# A nanobody against a GFA family protein

The starting nanobody lies across strands and a neighbouring loop of its target, a GFA family protein. All structures here are computed, and every change in binding is a prediction rather than a measurement.

Target: MATLRGSCQCGGVRFELPDHFLSMSFCHCATCKKISGGVGTASGGVRTESIRLLAGEELVRTYQPEEGSAKTFCSVCGSNLFGSGWPNSEFTSVRLSAIDTPFEKRPDGHIYVRSLAAWETLPDDGLERFEAGRRS

Starting binder: EVQLVESGGGLVQPGGSLTLSCAASGFTGNIDYMAWYRQAPGKKRELVAGILKYNVLVYMDSVKGRFTISRDNAKNSVYLQMNSLRAEDTAVYYCATTIDESGRWLYVWGQGTLVTVSS

Modelled complex:
């Protein structure tokens, strides 16, 4: 079992989590594109209590839109660190781009592909594509 | 073993100045996070100022414009220049860093140095 390290771009916020993801997806919804400034988010679900915020707690801010994923980010550099769940829910979505340590698990699907923008293309990666959220 | 030692605290009148120093020793590798915290009696320890990656500086609103953080990489030292001191700046000041210990980040704190701002 390994511990993964994460940080924001400026290094002011530092955290750790176990290499034990409960879920992992690419999300293409309109909210995820806007809060990331890119083609969506790539996130892994973990138990919130497993995340250890080691530096920069005072620098962390959260924006929660009326609908869609939250953005928990570094107030100094703006880096997107967590989505929904932090700090009070049982599970937190962690942005894969904030993780510094290599890890083996990979996203297994693309969600909200109905919201793909005209300027985007999805990779031909064999992953399952869902028009909206996943089904149980 | 990484150690941080603060110095430069003392008694000063309102409006006065002090320079705090934090000397780091025993580290292996780069230290890219150095911060000053303070704790007043009966209060939680709070961030004051920090030097982050790429020499990005952060200051809490209460000290912005009055305090300046700097470092001397040759001496592995960080300084806090405190000007226009006020009674509410009275606190024990701690420097802190994070280090890599076997793939984990660990906070390291100094022992603290007392700053008293009083007439």
């Amino acid at each position: 079992m390994a511990t993964l390290r994460g940080s924001c771009q400026c290094g002011g916020v530092r955290f750790e989590l176990p290499d034990h993801f409960l879920s992992m997806s690419f999300c293409h919804c309109a909210t995820c594109k806007k809060i990331s400034g890119g083609v969506g988010t790539a996130s892994g679900g973990v138990r919130t209590e497993s995340i250890r915020l080691l530096a920069g707690e005072e620098l962390v801010r959260t924006y929660q839109p009326e609908e869609g994923s939250a953005k928990t980010f570094c107030s100094v550099c703006g880096s997107n660190l967590f989505g929904s769940g932090w700090p009070n829910s049982e599970f937190t979505s962690v942005r894969l781009s904030a993780i510094d340590t290599p890890f083996e698990k990979r996203p297994d699907g693309h969600i909200y592909v109905r919201s793909l923008a005209a300027w985007e293309t999805l990779p031909d990666d064999g992953l399952e594509r869902f028009e909206a959220g996943r089904r149980s | 073993e990484v150690q941080l030692v603060e110095s430069g605290g003392g008694l000063v009148q309102p409006g006065g100045s002090l320079t705090l120093s934090c000397a780091a020793s025993g580290f292996t590798g780069n230290i890219d996070y150095m911060a000053w915290y303070r704790q007043a009696p009966g209060k939680k320890r709070e961030l004051v100022a920090g030097i982050l990656k790429y020499n990005v500086l952060v200051y809490m609103d209460s000290v912005k414009g009055r305090f300046t953080i700097s470092r001397d990489n040759a001496k592995n030292s960080v300084y806090l220049q405190m000007n226009s001191l006020r009674a509410e700046d009275t606190a024990v000041y701690y420097c802190a860093t994070t280090i890599d210990e076997s793939g984990r980040w660990l906070y390291v704190w100094g022992q603290g140095t007392l700053v008293t701002v009083s007439s």

Numbering is sequential along each chain, and residues are the binder's unless assigned to the target. Of the three binding loops, CDR1 reaches target R14, CDR2 covers the loop around target C10, and CDR3 spans the strands bearing target R5, E16 and L54.

## CDR3 and the strands

R104 forms a salt bridge with target E16, while W105 rests on target R5, R14 and L54. What does R104→E + W105→E do? The variant is predicted to bind much more weakly, with no reliable pose. Losing the ring and placing acids near target E16 may both hurt.

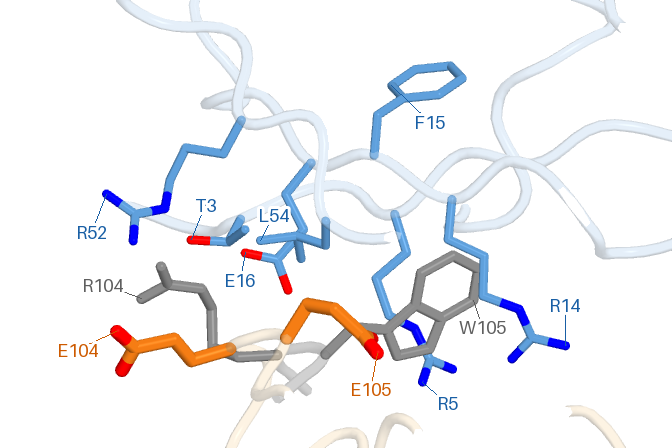
R104→E + W105→E overlaid on the earlier pose near target R5, R14 and E16, with old side chains gray, new ones orange and target residues blue. Here and below, any dashes link polar atoms that lie close in one sampled model; the text counts only contacts that most of the models share.

D100 pairs with target R5, as R104 does with target E16. How does D100→S + R104→E fare? Predicted binding is far weaker, and the binder's placement is uncertain. Both mutations remove a complementary charge, a likely cause.

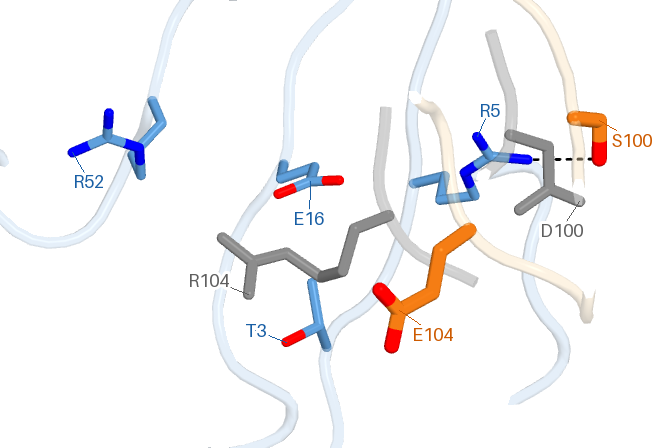
D100→S + R104→E beside target R5 and E16.

Y33 touches target G12 and A55, and W105 covers the strands. What follows from Y33→R + W105→Y? This pair is predicted to bind much more weakly. No dependable pose emerges to show whether one mutation or their combination is responsible.

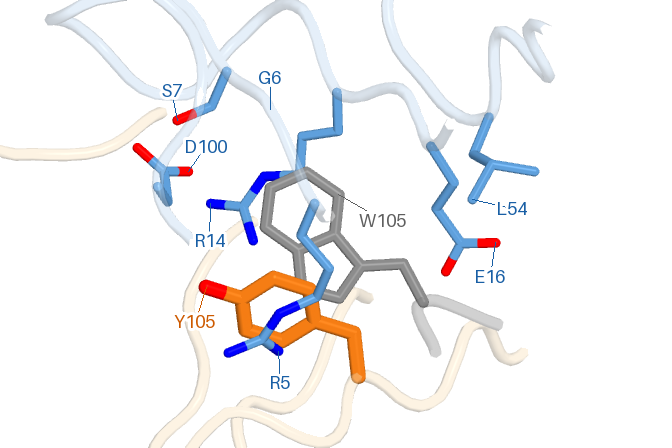
W105→Y overlaid on the earlier pose near target R5, R14 and L54.

What about L106→V, where the leucine has no lasting contact with the target? Predicted binding is essentially unchanged. Valine makes no lasting contact either, which probably explains why, and the start remains the best design so far.

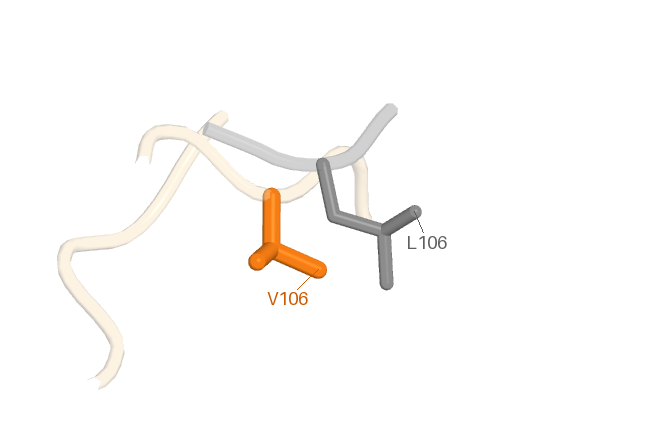
L106→V, with no target residue close enough to draw.

Y54 leans on target Q9, and Y107 on target L54 and A55. Where does Y54→G + Y107→W lead? The variant is predicted to bind more tightly and becomes the best design so far. G54 gives up its contact, but W107 keeps the packing and hydrogen-bonds to the backbone of target L54, while W105 gains a bond to that of target F15. The new tryptophan plausibly helps, though it is not tested alone.

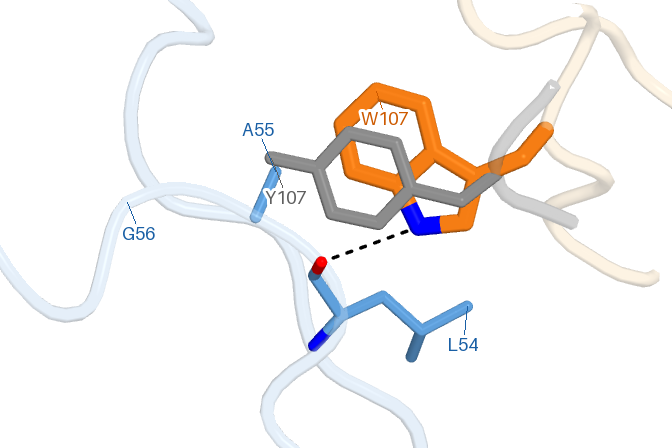
Y107→W beside target L54, A55 and G56.

W105 now bonds to the backbone of target G6 and F15, besides covering the strands. What happens with W105→Y alone? It is predicted to bind about as tightly, so W105 stays. Tyrosine preserves the broad packing and the bond to target G6, suggesting that either ring can serve in this design.

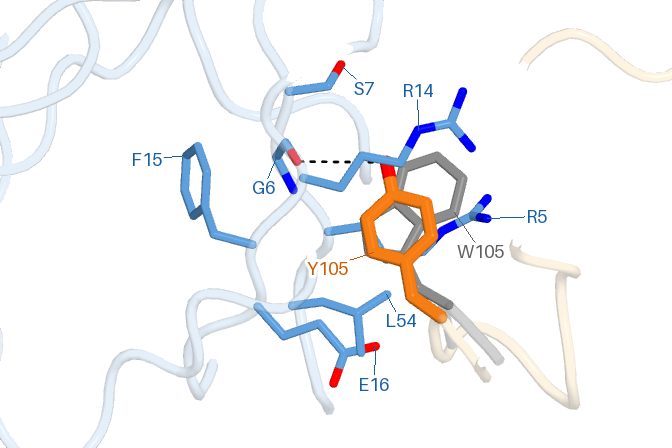
W105→Y among target R5, G6, R14, F15 and L54.

## Around target R14

Y33 touches target G12, R14 and A55, whereas E101 has no steady partner. What comes of Y33→R + E101→S? Predicted binding holds level, and neither mutation is kept. R33 bonds to the backbone of target G11 and G12, perhaps offsetting repulsion from target R14. Both mutations of the third round are thus tolerated apart, although in a different background.

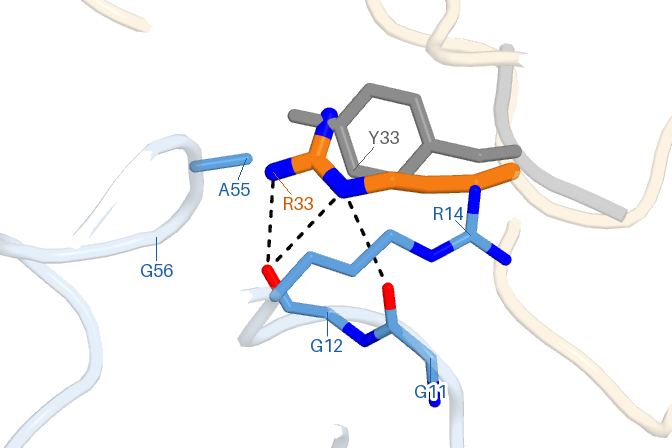
Y33→R near target G11, G12 and R14.

How about D100→E + W105→I, altering the partner of target R5 and the ring over the strands? The variant is predicted to bind far more weakly and finds no convincing pose. Branched isoleucine probably cannot replace a flat ring, though the longer acid may contribute.

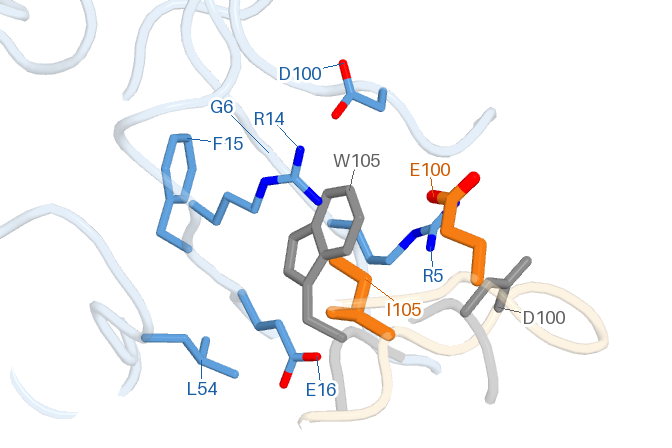
D100→E + W105→I overlaid on the earlier pose near target R5, R14 and L54.

K53 lies against target C10, their backbones hydrogen-bonded. Does K53→R matter? The design is predicted to bind more tightly, and R53 is carried forward. Arginine retains those contacts, touches target G11, and bonds to target S7 and the backbone of target C8. Its guanidinium group offers more hydrogen-bonding options than lysine's amine, apparently outweighing the like charge of target R14 nearby.

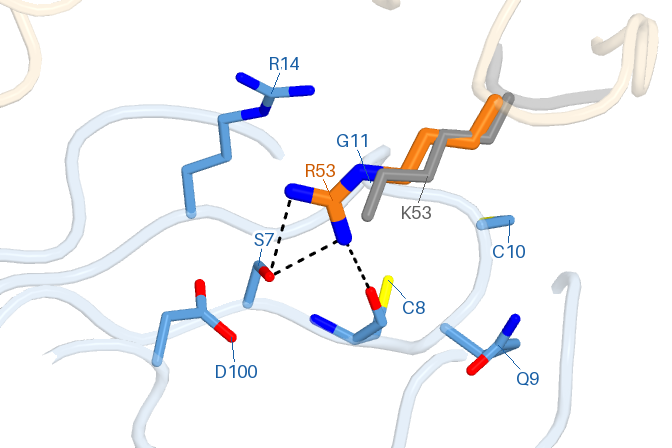
K53→R beside target S7, C8, C10 and R14.

G103 only grazes target T3 and R5, and L106 now brushes target L54. What should we expect of G103→I + L106→I? The pair is predicted to bind much more weakly. Neither isoleucine gains a contact, and packing is lost between D100 and target R5 and between V56 and target C10. Glycine may allow a loop shape that isoleucine resists, but the mutations are not separated.

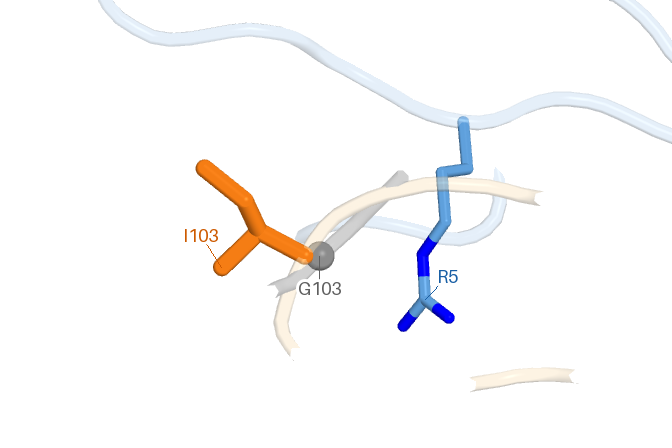
G103→I near target R5.

D32 holds target R14 through a salt bridge and a backbone hydrogen bond. What is the effect of D32→Q? Predicted binding weakens sharply. Glutamine makes no steady contact, and R53 loses its bond to target S7. The acid appears to anchor this region.

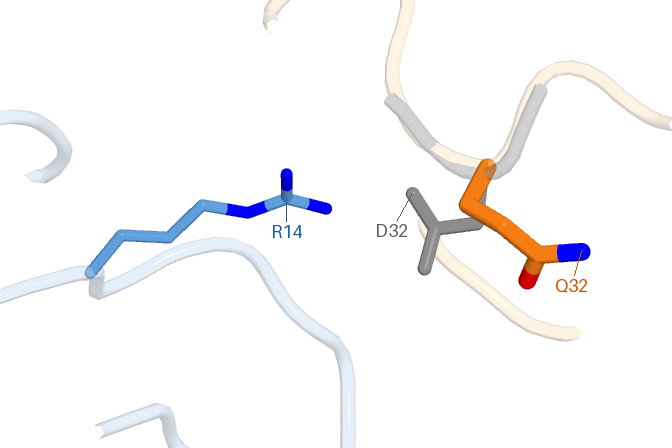
D32→Q beside target R14.

## The target's loop and the tip of CDR3

L52 sits on target C10 and G12, while G103 skims target T3 and R5. How does L52→P + G103→N turn out? It is predicted to bind far more weakly, with no settled pose. Adding proline and removing glycine both restrict the backbone, so either loop could be distorted.

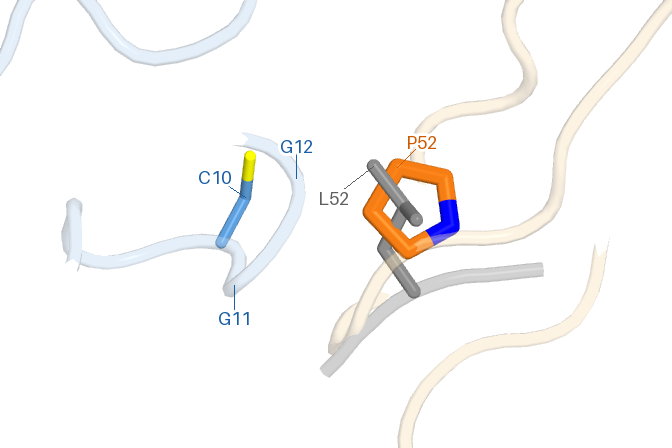
L52→P beside target C10, G11 and G12.

Y33 now rests on target R14, and G103 remains at the margin. What does Y33→T + G103→W bring? Much weaker binding is predicted. T33 touches target G11 and W103 reaches target D100, T101 and P102, but D32 and R53 lose hydrogen bonds to target R14 and S7, respectively. The added contacts seem not to repay the disturbance.

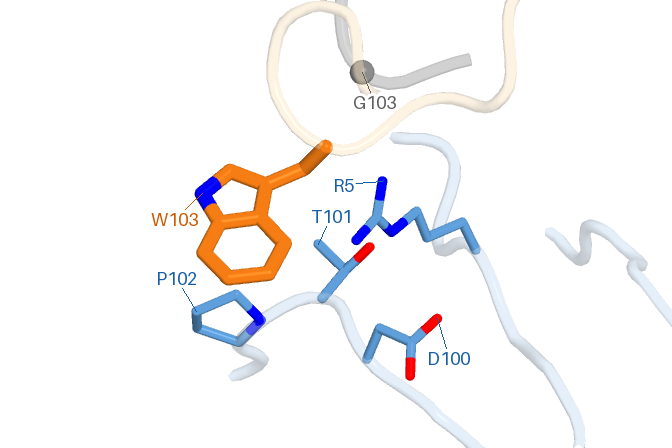
G103→W with target R5, D100, T101 and P102.

The binder's D32 and D100 pair with target R14 and R5. What if we make D32→G + D100→K? The variant is predicted to bind much more weakly and cannot be placed reliably. Both target arginines lose their acidic partners, the likely reason.

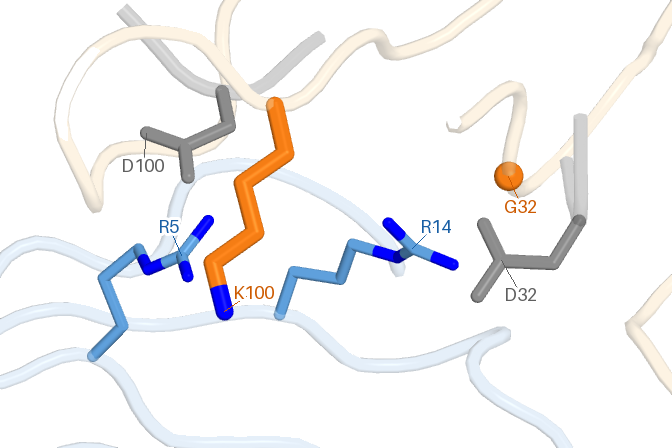
D32→G + D100→K overlaid on the earlier pose near target R5 and R14.

And W105→D, where the ring spreads over target R5, R14, E16 and L54? Predicted binding falls steeply, leaving no trustworthy pose. Since tyrosine is tolerated in the sixth round, aspartate probably offers too little surface, and it may also repel target E16.

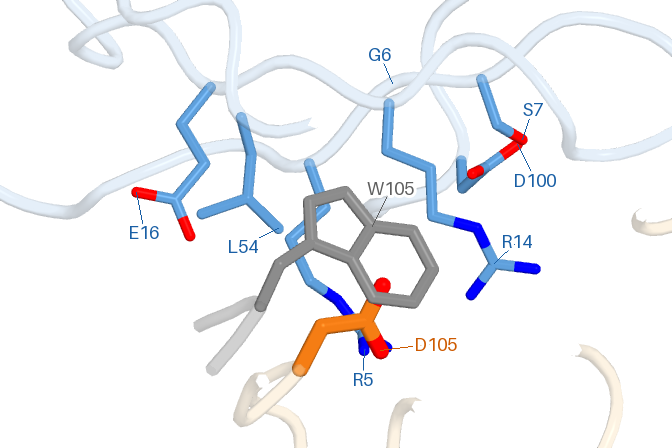
W105→D overlaid on the earlier pose near target R5, R14, E16 and L54.

L52 covers target C10 and G12, and V58 meets target V76. How does the interface respond to L52→Q + V58→T? The design is predicted to bind far more weakly, and its pose is unresolved. Polar groups may be costly to bury here without hydrogen-bond partners.

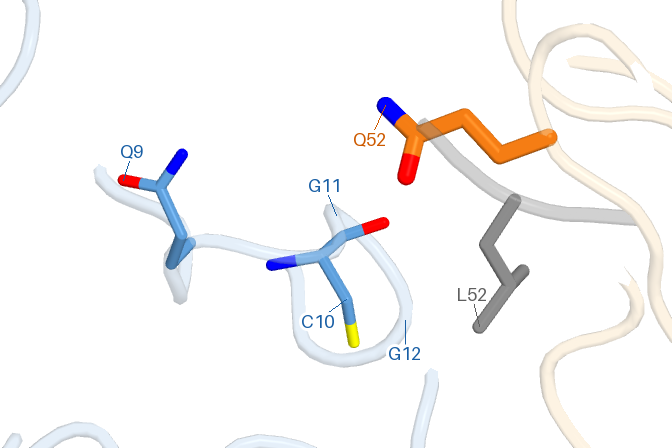
L52→Q overlaid on the earlier pose near target C10 and G12.

## The base of CDR3

T98 hydrogen-bonds to target R14, and R104 pairs with target E16. What results from T98→E + R104→G? This variant is predicted to bind much more weakly. E98 forms a salt bridge with target R14, but D32 loses its own, and G104 no longer reaches target E16. The new acid may merely displace an existing partner.

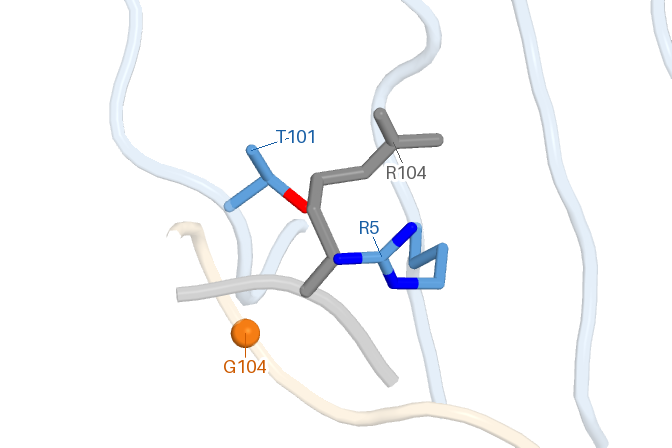
R104→G near target R5 and T101, with the old binder overlaid on the new pose.

G54 has no steady contact, and T98 bonds to target R14. Which way does G54→Y + T98→V go? It is predicted to bind more tightly, and both mutations are kept. Y54 again meets target Q9, while V98 trades target R14 for target L54, a natural partner for a nonpolar side chain. Either mutation could supply the gain.

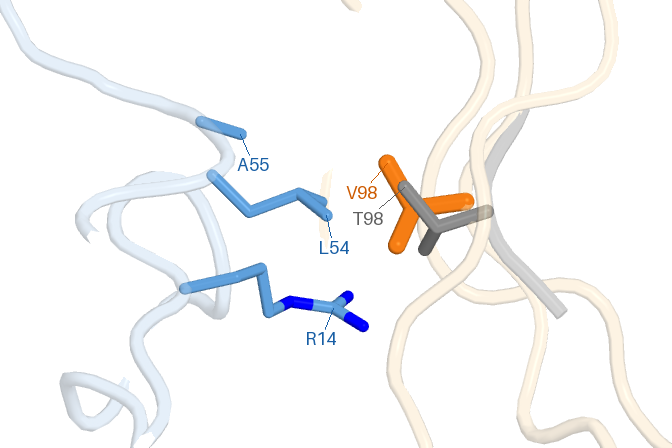
T98→V near target R14, L54 and A55.

## The whole interface

The best design overall differs from the start by K53→R + T98→V + Y107→W. It is predicted to bind far more tightly than the start, with a confidently modelled interface.

Final binder: EVQLVESGGGLVQPGGSLTLSCAASGFTGNIDYMAWYRQAPGKKRELVAGILRYNVLVYMDSVKGRFTISRDNAKNSVYLQMNSLRAEDTAVYYCATVIDESGRWLWVWGQGTLVTVSS

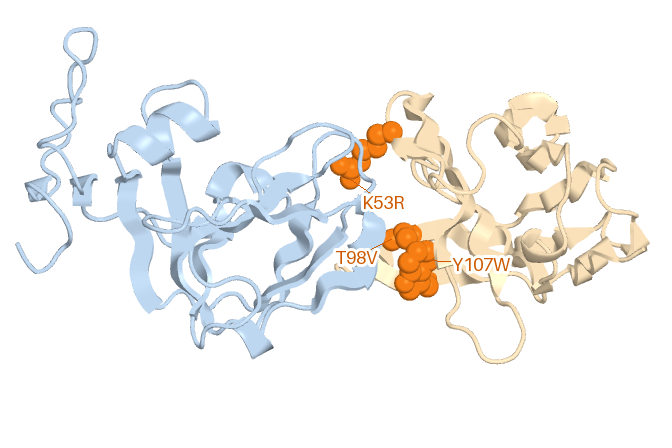
The final complex, with the target pale blue, the binder pale orange and side chains that differ from the start as orange spheres.

What does this target want? The predictions favor matched charges: D32 facing target R14, D100 facing target R5, and R104 facing target E16. Over the strands they favor an aromatic ring at 105 and, on the evidence of paired mutations, tryptophan at 107 and valine at 98. Along the target's loop they favor nonpolar L52 and the hydrogen bonds of R53.

They argue against removing or reversing those charges and against shrinking 105 to an acid. Less certainly, they discourage replacing G103, making L52 and V58 polar, or adding an acid that competes with D32.